Biochemist: The target is a DUF982 domain-containing protein from the Rhizobium/Agrobacterium group.
Target sequence: MKNVICFPAHRQRIEIKRCAGNLDRLNGEAASRYWREEMRLLAARLSAIGMCEAEVSKQALLFTGAVMEEMQRAYAERAITAE
Starting antibody Fv, heavy then light chain: VH: QVQLPESGPRLVKPSETLSLTCSVSGESITSWEYGWTWIRQHPGKGLEWIGNIDVTGSTNYSPSLKTRLTISIDTSKNQFYLRLNSATAADTAVYYCARLLNFFPSTDDDNDEMAVWGQGTTVTVSS VL: DIVMTQSPLSLPVTPGEPASISCRSSQSLSSSINWTFFDWYLQKPGQSPQLLIYLIKNLDSGVPDRFSGSGSGTYFTLKISRVEAEDVGVYYCMQKSQYPFTFGQGTKVEIK

Computed backbone of the complex, before any changes:
Amino acid sequence: MKNVICFPAHRQRIEIKRCAGNLDRLNGEAASRYWREEMRLLAARLSAIGMCEAEVSKQALLFTGAVMEEMQRAYAERAITAE
Amino acid sequence: QVQLPESGPRLVKPSETLSLTCSVSGESITSWEYGWTWIRQHPGKGLEWIGNIDVTGSTNYSPSLKTRLTISIDTSKNQFYLRLNSATAADTAVYYCARLLNFFPSTDDDNDEMAVWGQGTTVTVSS
Amino acid sequence: DIVMTQSPLSLPVTPGEPASISCRSSQSLSSSINWTFFDWYLQKPGQSPQLLIYLIKNLDSGVPDRFSGSGSGTYFTLKISRVEAEDVGVYYCMQKSQYPFTFGQGTKVEIK
Repeated sequence: MKNVICFPAHRQRIEIKRCAGNLDRLNGEAASRYWREEMRLLAARLSAIGMCEAEVSKQALLFTGAVMEEMQRAYAERAITAE
Repeated sequence: QVQLPESGPRLVKPSETLSLTCSVSGESITSWEYGWTWIRQHPGKGLEWIGNIDVTGSTNYSPSLKTRLTISIDTSKNQFYLRLNSATAADTAVYYCARLLNFFPSTDDDNDEMAVWGQGTTVTVSS
Repeated sequence: DIVMTQSPLSLPVTPGEPASISCRSSQSLSSSINWTFFDWYLQKPGQSPQLLIYLIKNLDSGVPDRFSGSGSGTYFTLKISRVEAEDVGVYYCMQKSQYPFTFGQGTKVEIK
């Protein structure tokens, strides 16, 4: 079984949207647990392919920021269409 | 226990650079969840957010200070810094460093501290 | 920039009585369905600000349950059910919904 590596750009967008959608469906406590588990899985995946802790932390930060941006974009889109 | 003492000159002459250091103890500054933040408070006034920096060195600056402002991080010293060029009397304030959670809060355990502030240091800009 | 406007700016209180502070933002702070990055801070005399409430309504560790937060969109409220002498100081609302992060002007709570 191949180890999971960095996502190709189009796959990364799919993962960002999935996480954003899940966070939008969860309340504060459940959302926090969901996100901690997602970051734990990301860290494990990247560590398994030999990525060092500093680079794993950088990837976690970048991915989290991208998910937050997607949540903002999706929310703004809903507000426009709800008019 | 996480602590964020501020240090640097308390008196700065007009046109010179205001420089401060925040020394982080009790944890590594390499934690990715936080924005390492500078906030100031003018005499008798409220709080003003200055800017922040993350572990990757990415910064966000208050637009009113952006042209004079540099925030930097040195993970090997566990410190982050404020530089404000061309100081004027309007920069006289108490300066705080703070560790603020940038992202979703964790409800688990030891890393619940959403905000940790330094004790503040007064900087006066005067001839 | 999002302007945060607090009311009142000065709040003299009698110990044992309730107190209420409002904060209004110049635009909606809702940036997702479930997440509004809006906090309340207290700066006691001679001290650094300390977090009281995060994400509108969640009490920070060690904050007494006489404090509560509520609100949505552009209007937010901090309530103290029974004010105690240790509650004096300046209360600030803060938004972290978008850069630059901004604070309200502060509400000075003092014993009358």
Complex structures and binding outcomes alike are computed here, not measured. Residues are numbered sequentially along each chain. The first step pairs heavy-chain F104L with light-chain I33A. Phe104, in CDR-H3, packs against target Leu23, Trp35, Met68 and Met71; Ile33, in CDR-L1, packs against Asp24 and Arg78. What do the substitutions do?

Structural biologist: They are predicted to be tolerated, with no real change, so the starting design remains the parent. Leu104 still packs on Leu23, Trp35 and Met68, and adds Thr64 while losing Met71. Ala33 keeps only slight contact, with Asp24 and Tyr75. Leucine is hydrophobic like phenylalanine, which probably preserves much of the packing.

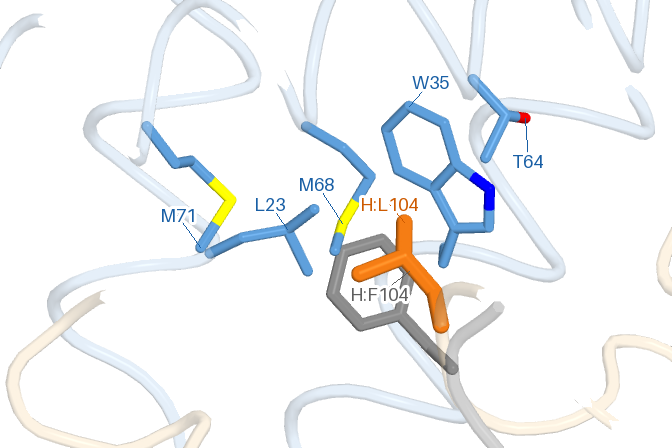
Heavy-chain F104L, with the old side chain in gray, the new one in orange and target residues Leu23, Trp35, Thr64, Met68 and Met71 in blue. These views use one predicted model apiece and draw its polar contacts as dashes; the discussion ignores those that don't recur across predictions.

Biochemist: The next step combines heavy-chain P105L with light-chain S32V and N34K. Pro105 makes a backbone hydrogen bond to target Ser32. In CDR-L1, Ser32 packs on Met71, while the Asn34 side chain hydrogen-bonds to the backbone of Asp24 and Leu26. How does the trio fare?

Structural biologist: It is a better predicted binder, and all three substitutions enter the parent. Lys34 now reaches the backbone of Leu23, Asp24 and Leu26 and also packs on Asp24. Leu105 packs on target Ser32, and Val32 on Gln72. Elsewhere, heavy-chain Glu33 gains a salt bridge with Arg36, Trp32 packs on Trp35, and Thr30 makes a backbone hydrogen bond to Ser57, though light-chain Ser30, Ser31 and Ile33 lose some packing. Lysine's positive charge beside Asp24 may contribute, but the three changes can't be separated.

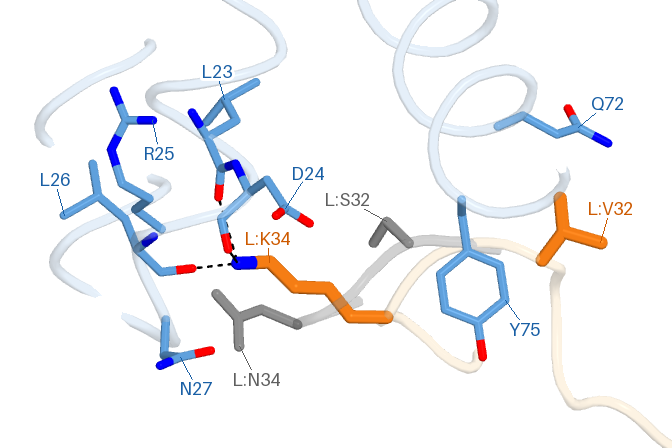
Light-chain N34K and S32V, with target residues Leu23, Asp24, Arg25, Leu26, Asn27, Gln72 and Tyr75.

Biochemist: Now heavy-chain D54Y and F103H are joined by light-chain V32F. Asp54, in CDR-H2, packs on Leu61; Phe103, in CDR-H3, on Leu61, Thr64 and Met68; and Val32 on Gln72. Does more aromatic character help?

Structural biologist: The combination is a far poorer predicted binder, so the parent stands. The model can't place any of the three new side chains reliably. Histidine is more polar than phenylalanine and probably suits the greasy surface around Leu61 and Met68 less well, but the loss can't be pinned on one substitution.

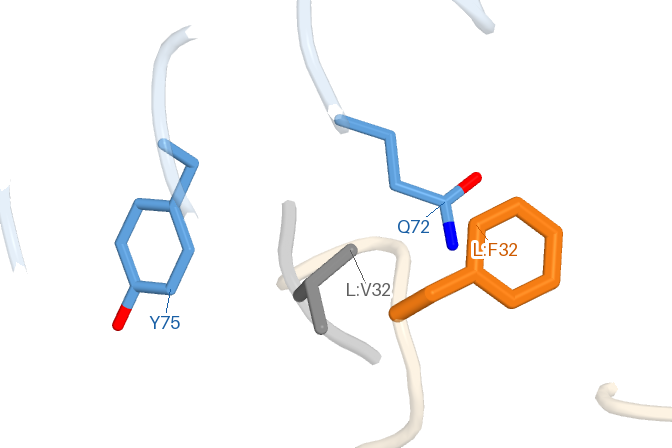
Light-chain V32F, laid onto the earlier design's pose, with target residues Gln72 and Tyr75.

Biochemist: What about heavy-chain V55F with D108F? Val55, in CDR-H2, packs on Ser57, Lys58 and Leu61. Asp108, in CDR-H3, has no steady contact with the target in this parent.

Structural biologist: By the model, this version is much less likely to bind, and neither substitution is kept. No trustworthy position emerges for either phenylalanine. The ring at 55 may simply be too bulky for the space valine fills, though D108F could be responsible as well.

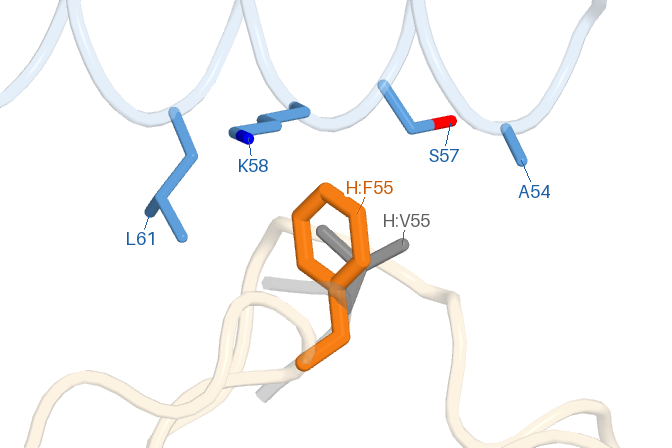
Heavy-chain V55F, with target residues Ala54, Ser57, Lys58 and Leu61.

Biochemist: Two CDR-H3 positions change next: F103N and S106Q, both heavy-chain. Phe103 packs on Leu61, Thr64 and Met68, and Ser106 makes backbone hydrogen bonds to Ser32 and Arg36.

Structural biologist: Together they are predicted to be severely damaging; the parent is unchanged. Neither new residue settles into a dependable pose. Asparagine is smaller and polar, a likely poor replacement for a phenylalanine resting on Leu61 and Met68. The share due to S106Q is unknown.

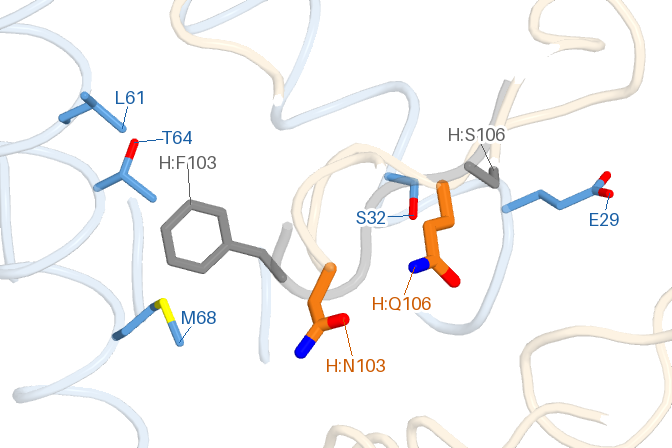
Heavy-chain S106Q and F103N, with target residues Glu29, Ser32, Leu61, Thr64 and Met68.

Biochemist: Consider heavy-chain W32H and V55A. Trp32, in CDR-H1, covers a wide patch: Trp35, Met39, Ser57, Ala60, Leu61 and Thr64. Val55 packs on Ser57, Lys58 and Leu61.

Structural biologist: The pair is far inferior by the score and is dropped. His32 and Ala55 both lack a reliable modelled placement. Each is smaller than the residue it replaces, so lost hydrophobic coverage is a reasonable inference, without saying which position matters more.

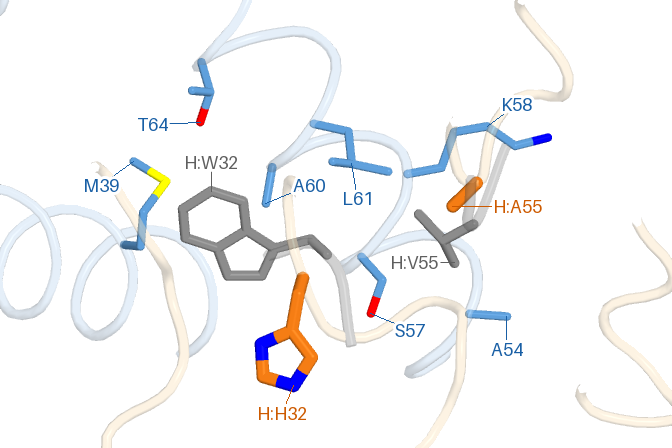
Heavy-chain W32H and V55A, with target residues Met39, Ala54, Ser57, Lys58, Ala60, Leu61 and Thr64.

Biochemist: The following step makes heavy-chain T30N and light-chain K34G. Thr30, in CDR-H1, has a backbone hydrogen bond to Ser57. The Lys34 side chain hydrogen-bonds to the backbone of Leu23, Asp24 and Leu26 and packs on Asp24.

Structural biologist: This is a much poorer predicted binder, and the parent carries on without it. The pose is uncertain at both sites. Glycine has no side chain with which to replace lysine's hydrogen bonds, a plausible cause, although T30N changes at the same time.

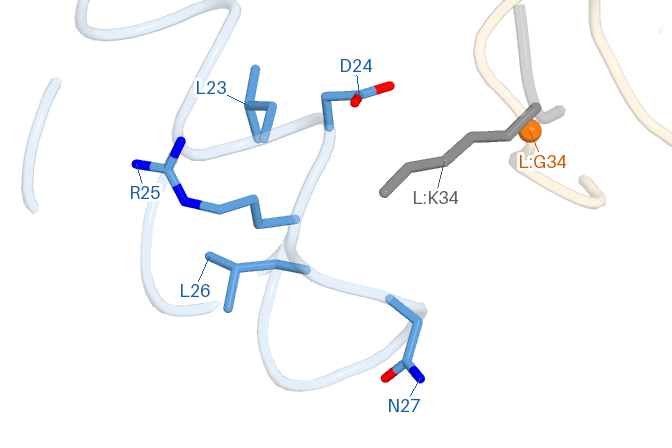
Light-chain K34G, with target residues Leu23, Asp24, Arg25, Leu26 and Asn27.

Biochemist: Heavy-chain F104W comes with S106I. In the current parent, Phe104 packs on Leu23, Ala31, Ser32, Trp35 and Met68, and Ser106 keeps its backbone hydrogen bonds to Ser32 and Arg36. Can a larger aromatic ring gain more surface?

Structural biologist: Not in this pairing: it is predicted to be heavily damaging, and the parent holds. Neither Trp104 nor Ile106 is positioned with confidence. Tryptophan may be too large for phenylalanine's site, but S106I clouds that reading.

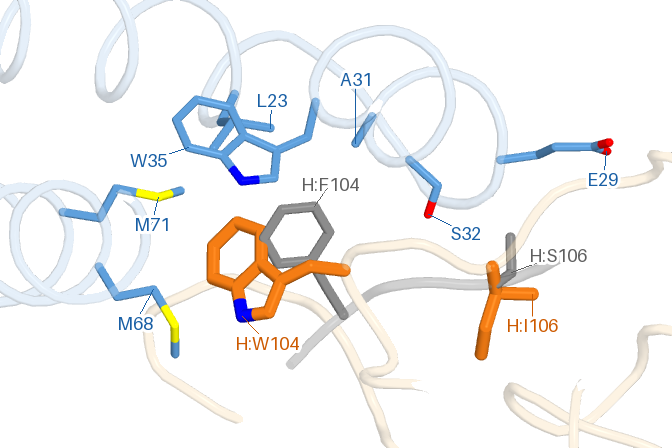
Heavy-chain F104W and S106I, with target residues Leu23, Glu29, Ala31, Ser32, Trp35, Met68 and Met71.

Biochemist: Next are heavy-chain L101R and light-chain K34L. Leu101, in CDR-H3, only grazes Arg36, while Lys34 holds the backbone of Leu23, Asp24 and Leu26 and packs on Asp24.

Structural biologist: The model rates this design much less likely to bind, so both substitutions are discarded. It offers no firm pose for either residue. Leucine can't form lysine's side-chain hydrogen bonds, and an arginine near target Arg36 could add charge repulsion. Either effect might contribute.

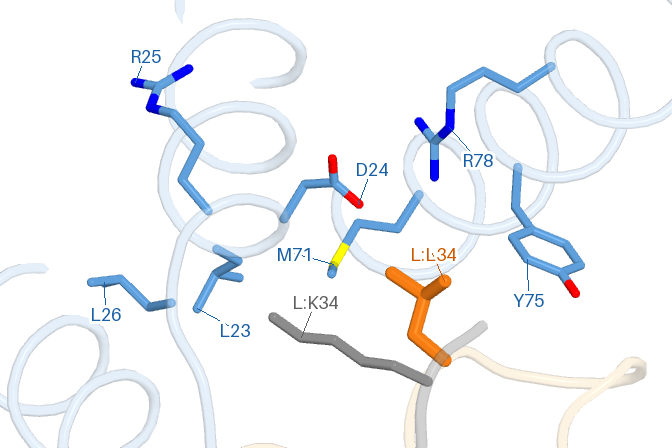
Light-chain K34L, with target residues Leu23, Asp24, Arg25, Leu26, Met71, Tyr75 and Arg78.

Biochemist: Heavy-chain W32L and L105Y are paired now. Trp32 packs on Trp35, Met39, Ser57, Ala60, Leu61 and Thr64; Leu105 packs on Ser32. Is a hydrophobic residue enough at 32?

Structural biologist: By the score, the pair is inferior by a wide margin, leaving the parent as it was. Leu32 and Tyr105 are both left without a credible placement. Leucine is hydrophobic but smaller than tryptophan and not aromatic, so it probably covers less of the patch. L105Y may also do harm.

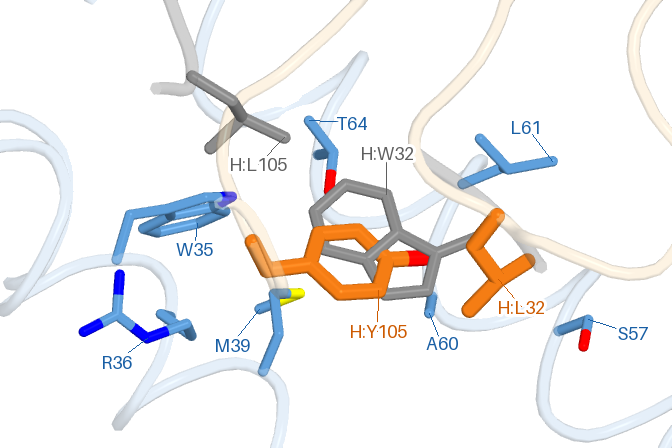
Heavy-chain W32L and L105Y, with target residues Trp35, Arg36, Met39, Ser57, Ala60, Leu61 and Thr64.

Biochemist: Another CDR-H3 pair is heavy-chain F104N with S106G. Phe104 packs on Leu23, Ala31, Ser32, Trp35 and Met68, and Ser106 has backbone hydrogen bonds to Ser32 and Arg36.

Structural biologist: The result is a far poorer predicted binder, and the parent is retained. Asn104 makes no steady contact, and Gly106 keeps only the hydrogen bond to Ser32. Phe103 shifts onto Leu23 and Trp35 but gives up Leu61, while Leu105 gains Ala31. Those gains evidently don't compensate in the prediction, perhaps because polar asparagine leaves hydrophobic surface poorly covered.

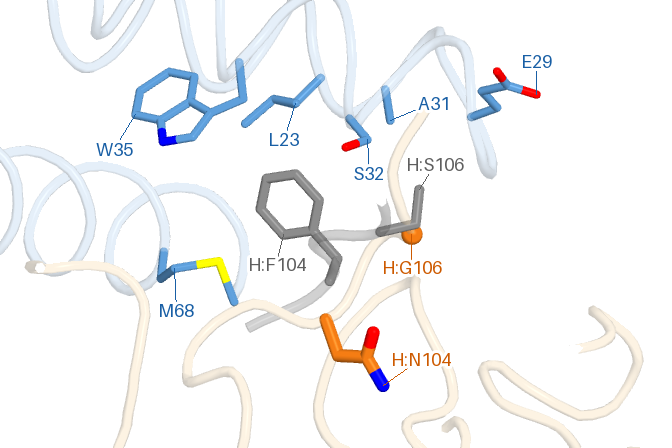
Heavy-chain F104N and S106G, with target residues Leu23, Glu29, Ala31, Ser32, Trp35 and Met68.

Biochemist: Take heavy-chain T107H and light-chain I33S. Thr107, in CDR-H3, has only a marginal contact with Arg36. Ile33 packs on Met68, Met71 and Gln72.

Structural biologist: This pair is superior by the score, and both substitutions join the parent. His107 lies just within reach of Glu29, and Ser33 makes only light contact with Gln72 and Tyr75. Heavy-chain Asn111 newly packs on Arg36. The contacts don't explain the gain, since Ser33 gives up hydrophobic packing and His107 adds little.

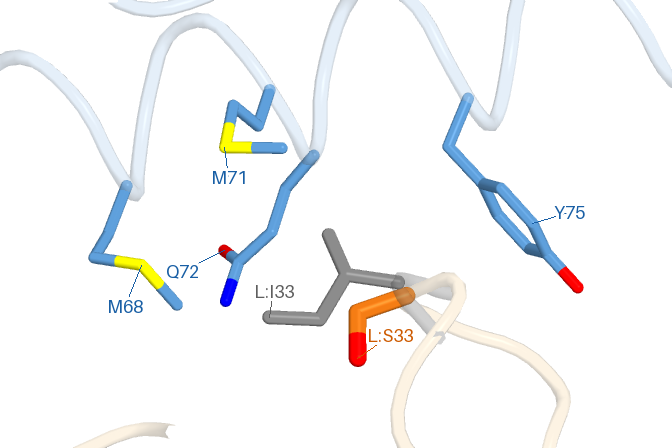
Light-chain I33S, with target residues Met68, Met71, Gln72 and Tyr75.

Biochemist: Heavy-chain F104D and light-chain K34V come next. Phe104 still packs on Leu23, Ala31, Ser32, Trp35 and Met68. The Lys34 side chain hydrogen-bonds to the backbone of Leu23, Asp24 and Leu26 and to Asn27, and packs on Tyr75.

Structural biologist: They are predicted to be strongly damaging in combination, so the parent keeps Phe104 and Lys34. Neither replacement has a well-defined pose. A charged aspartate is a poor match for hydrophobic neighbors, and valine can't supply lysine's hydrogen bonds; the two effects can't be weighed separately.

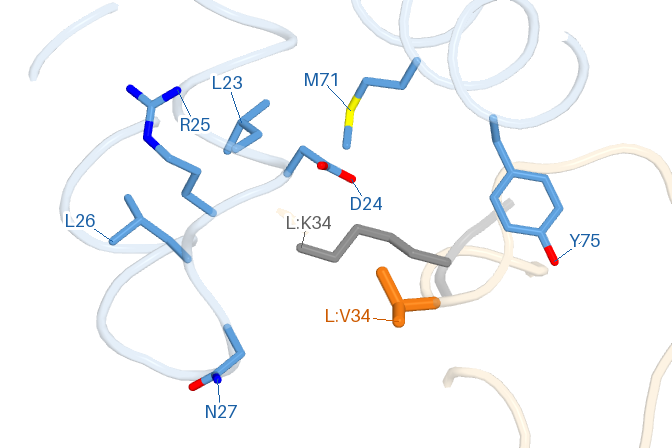
Light-chain K34V, with target residues Leu23, Asp24, Arg25, Leu26, Asn27, Met71 and Tyr75.

Biochemist: What if heavy-chain F104Q is combined with light-chain S33T? Phe104 has the same packing as before, and Ser33 lightly touches Gln72 and Tyr75.

Structural biologist: Binding is far less likely, by the model, and the parent doesn't change. Gln104 has a backbone hydrogen bond to Ser32, and Thr33 packs on Gln72. Leu105 moves onto Leu23 and bonds to Ser32 through its backbone, but Ser106 loses its bond to Ser32 and Asn111 its packing on Arg36. Heavy-chain Asp109 also comes near Glu29, a like charge. Glutamine's polarity probably suits this hydrophobic site badly.

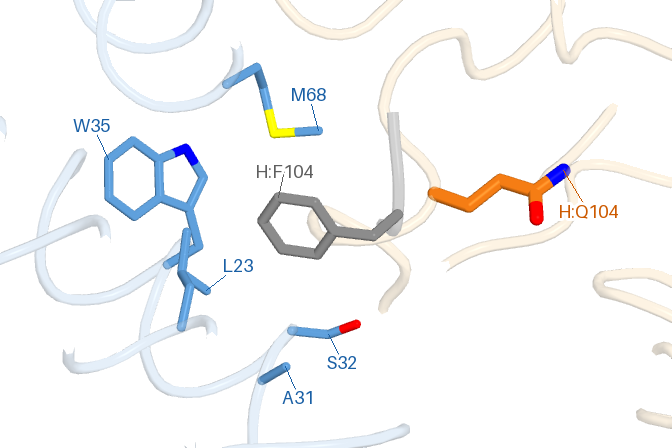
Heavy-chain F104Q, with target residues Leu23, Ala31, Ser32, Trp35 and Met68.

Biochemist: Then there is heavy-chain V55L with S106M. Val55 packs on Lys58 and Leu61, and Ser106 makes backbone hydrogen bonds to Ser32 and Arg36.

Structural biologist: The pair is a better predicted binder and becomes the parent. Leu55 packs on Ser57, Lys58 and Leu61. Met106 retains both backbone hydrogen bonds and adds packing on Gly28, Glu29 and Ser32. Leu105 loses its contact with Ser32, and Lys34 its bond to Asn27. The longer hydrophobic side chains probably add useful contact, though their shares are unresolved.

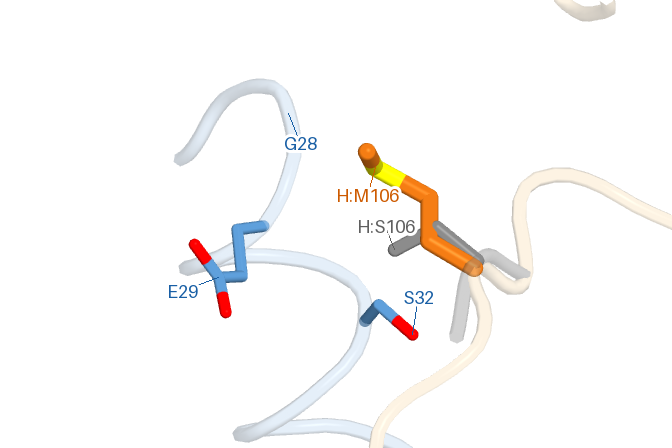
Heavy-chain S106M, with target residues Gly28, Glu29 and Ser32.

Biochemist: Which design is best overall, and how does it compare with the start?

Structural biologist: It is this last parent, a far better predicted binder than the starting design. It carries heavy-chain V55L, P105L, S106M and T107H, and light-chain S32V, I33S and N34K.
Final design, heavy then light chain: VH: QVQLPESGPRLVKPSETLSLTCSVSGESITSWEYGWTWIRQHPGKGLEWIGNIDLTGSTNYSPSLKTRLTISIDTSKNQFYLRLNSATAADTAVYYCARLLNFFLMHDDDNDEMAVWGQGTTVTVSS VL: DIVMTQSPLSLPVTPGEPASISCRSSQSLSSVSKWTFFDWYLQKPGQSPQLLIYLIKNLDSGVPDRFSGSGSGTYFTLKISRVEAEDVGVYYCMQKSQYPFTFGQGTKVEIK

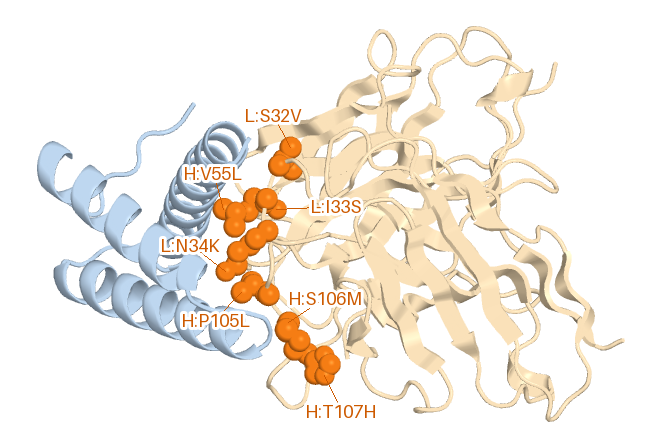
The whole final complex, with the target in pale blue, the binder in pale orange and side chains that differ from the start as orange spheres.

Biochemist: So what does this target want from a binder?

Structural biologist: The predictions favor a hydrophobic core with polar anchors around it. Heavy-chain 32 favors tryptophan, which spans Trp35, Met39, Ala60 and Leu61; histidine and leucine both appear in much poorer designs. At 103, phenylalanine is preferred over histidine or asparagine. Position 104 wants a hydrophobic side chain: phenylalanine or, in the starting design, leucine. Avoid asparagine, aspartate and glutamine there, and treat tryptophan with caution.

At heavy-chain 55, a mid-sized aliphatic residue, valine or leucine, looks best; alanine may be too small and phenylalanine too large. Methionine suits 106 in the final design, while glutamine, isoleucine and glycine all sit in failed pairs. For polar contacts, keep heavy-chain Glu33 facing Arg36, and light-chain Lys34 reaching the backbone of Leu23, Asp24 and Leu26. Glycine, leucine and valine at 34 can't make those side-chain bonds.

Nearly every substitution was tested in company, so these are preferences rather than proven single-residue effects. The benefit of the step with T107H and I33S remains unexplained by its contacts.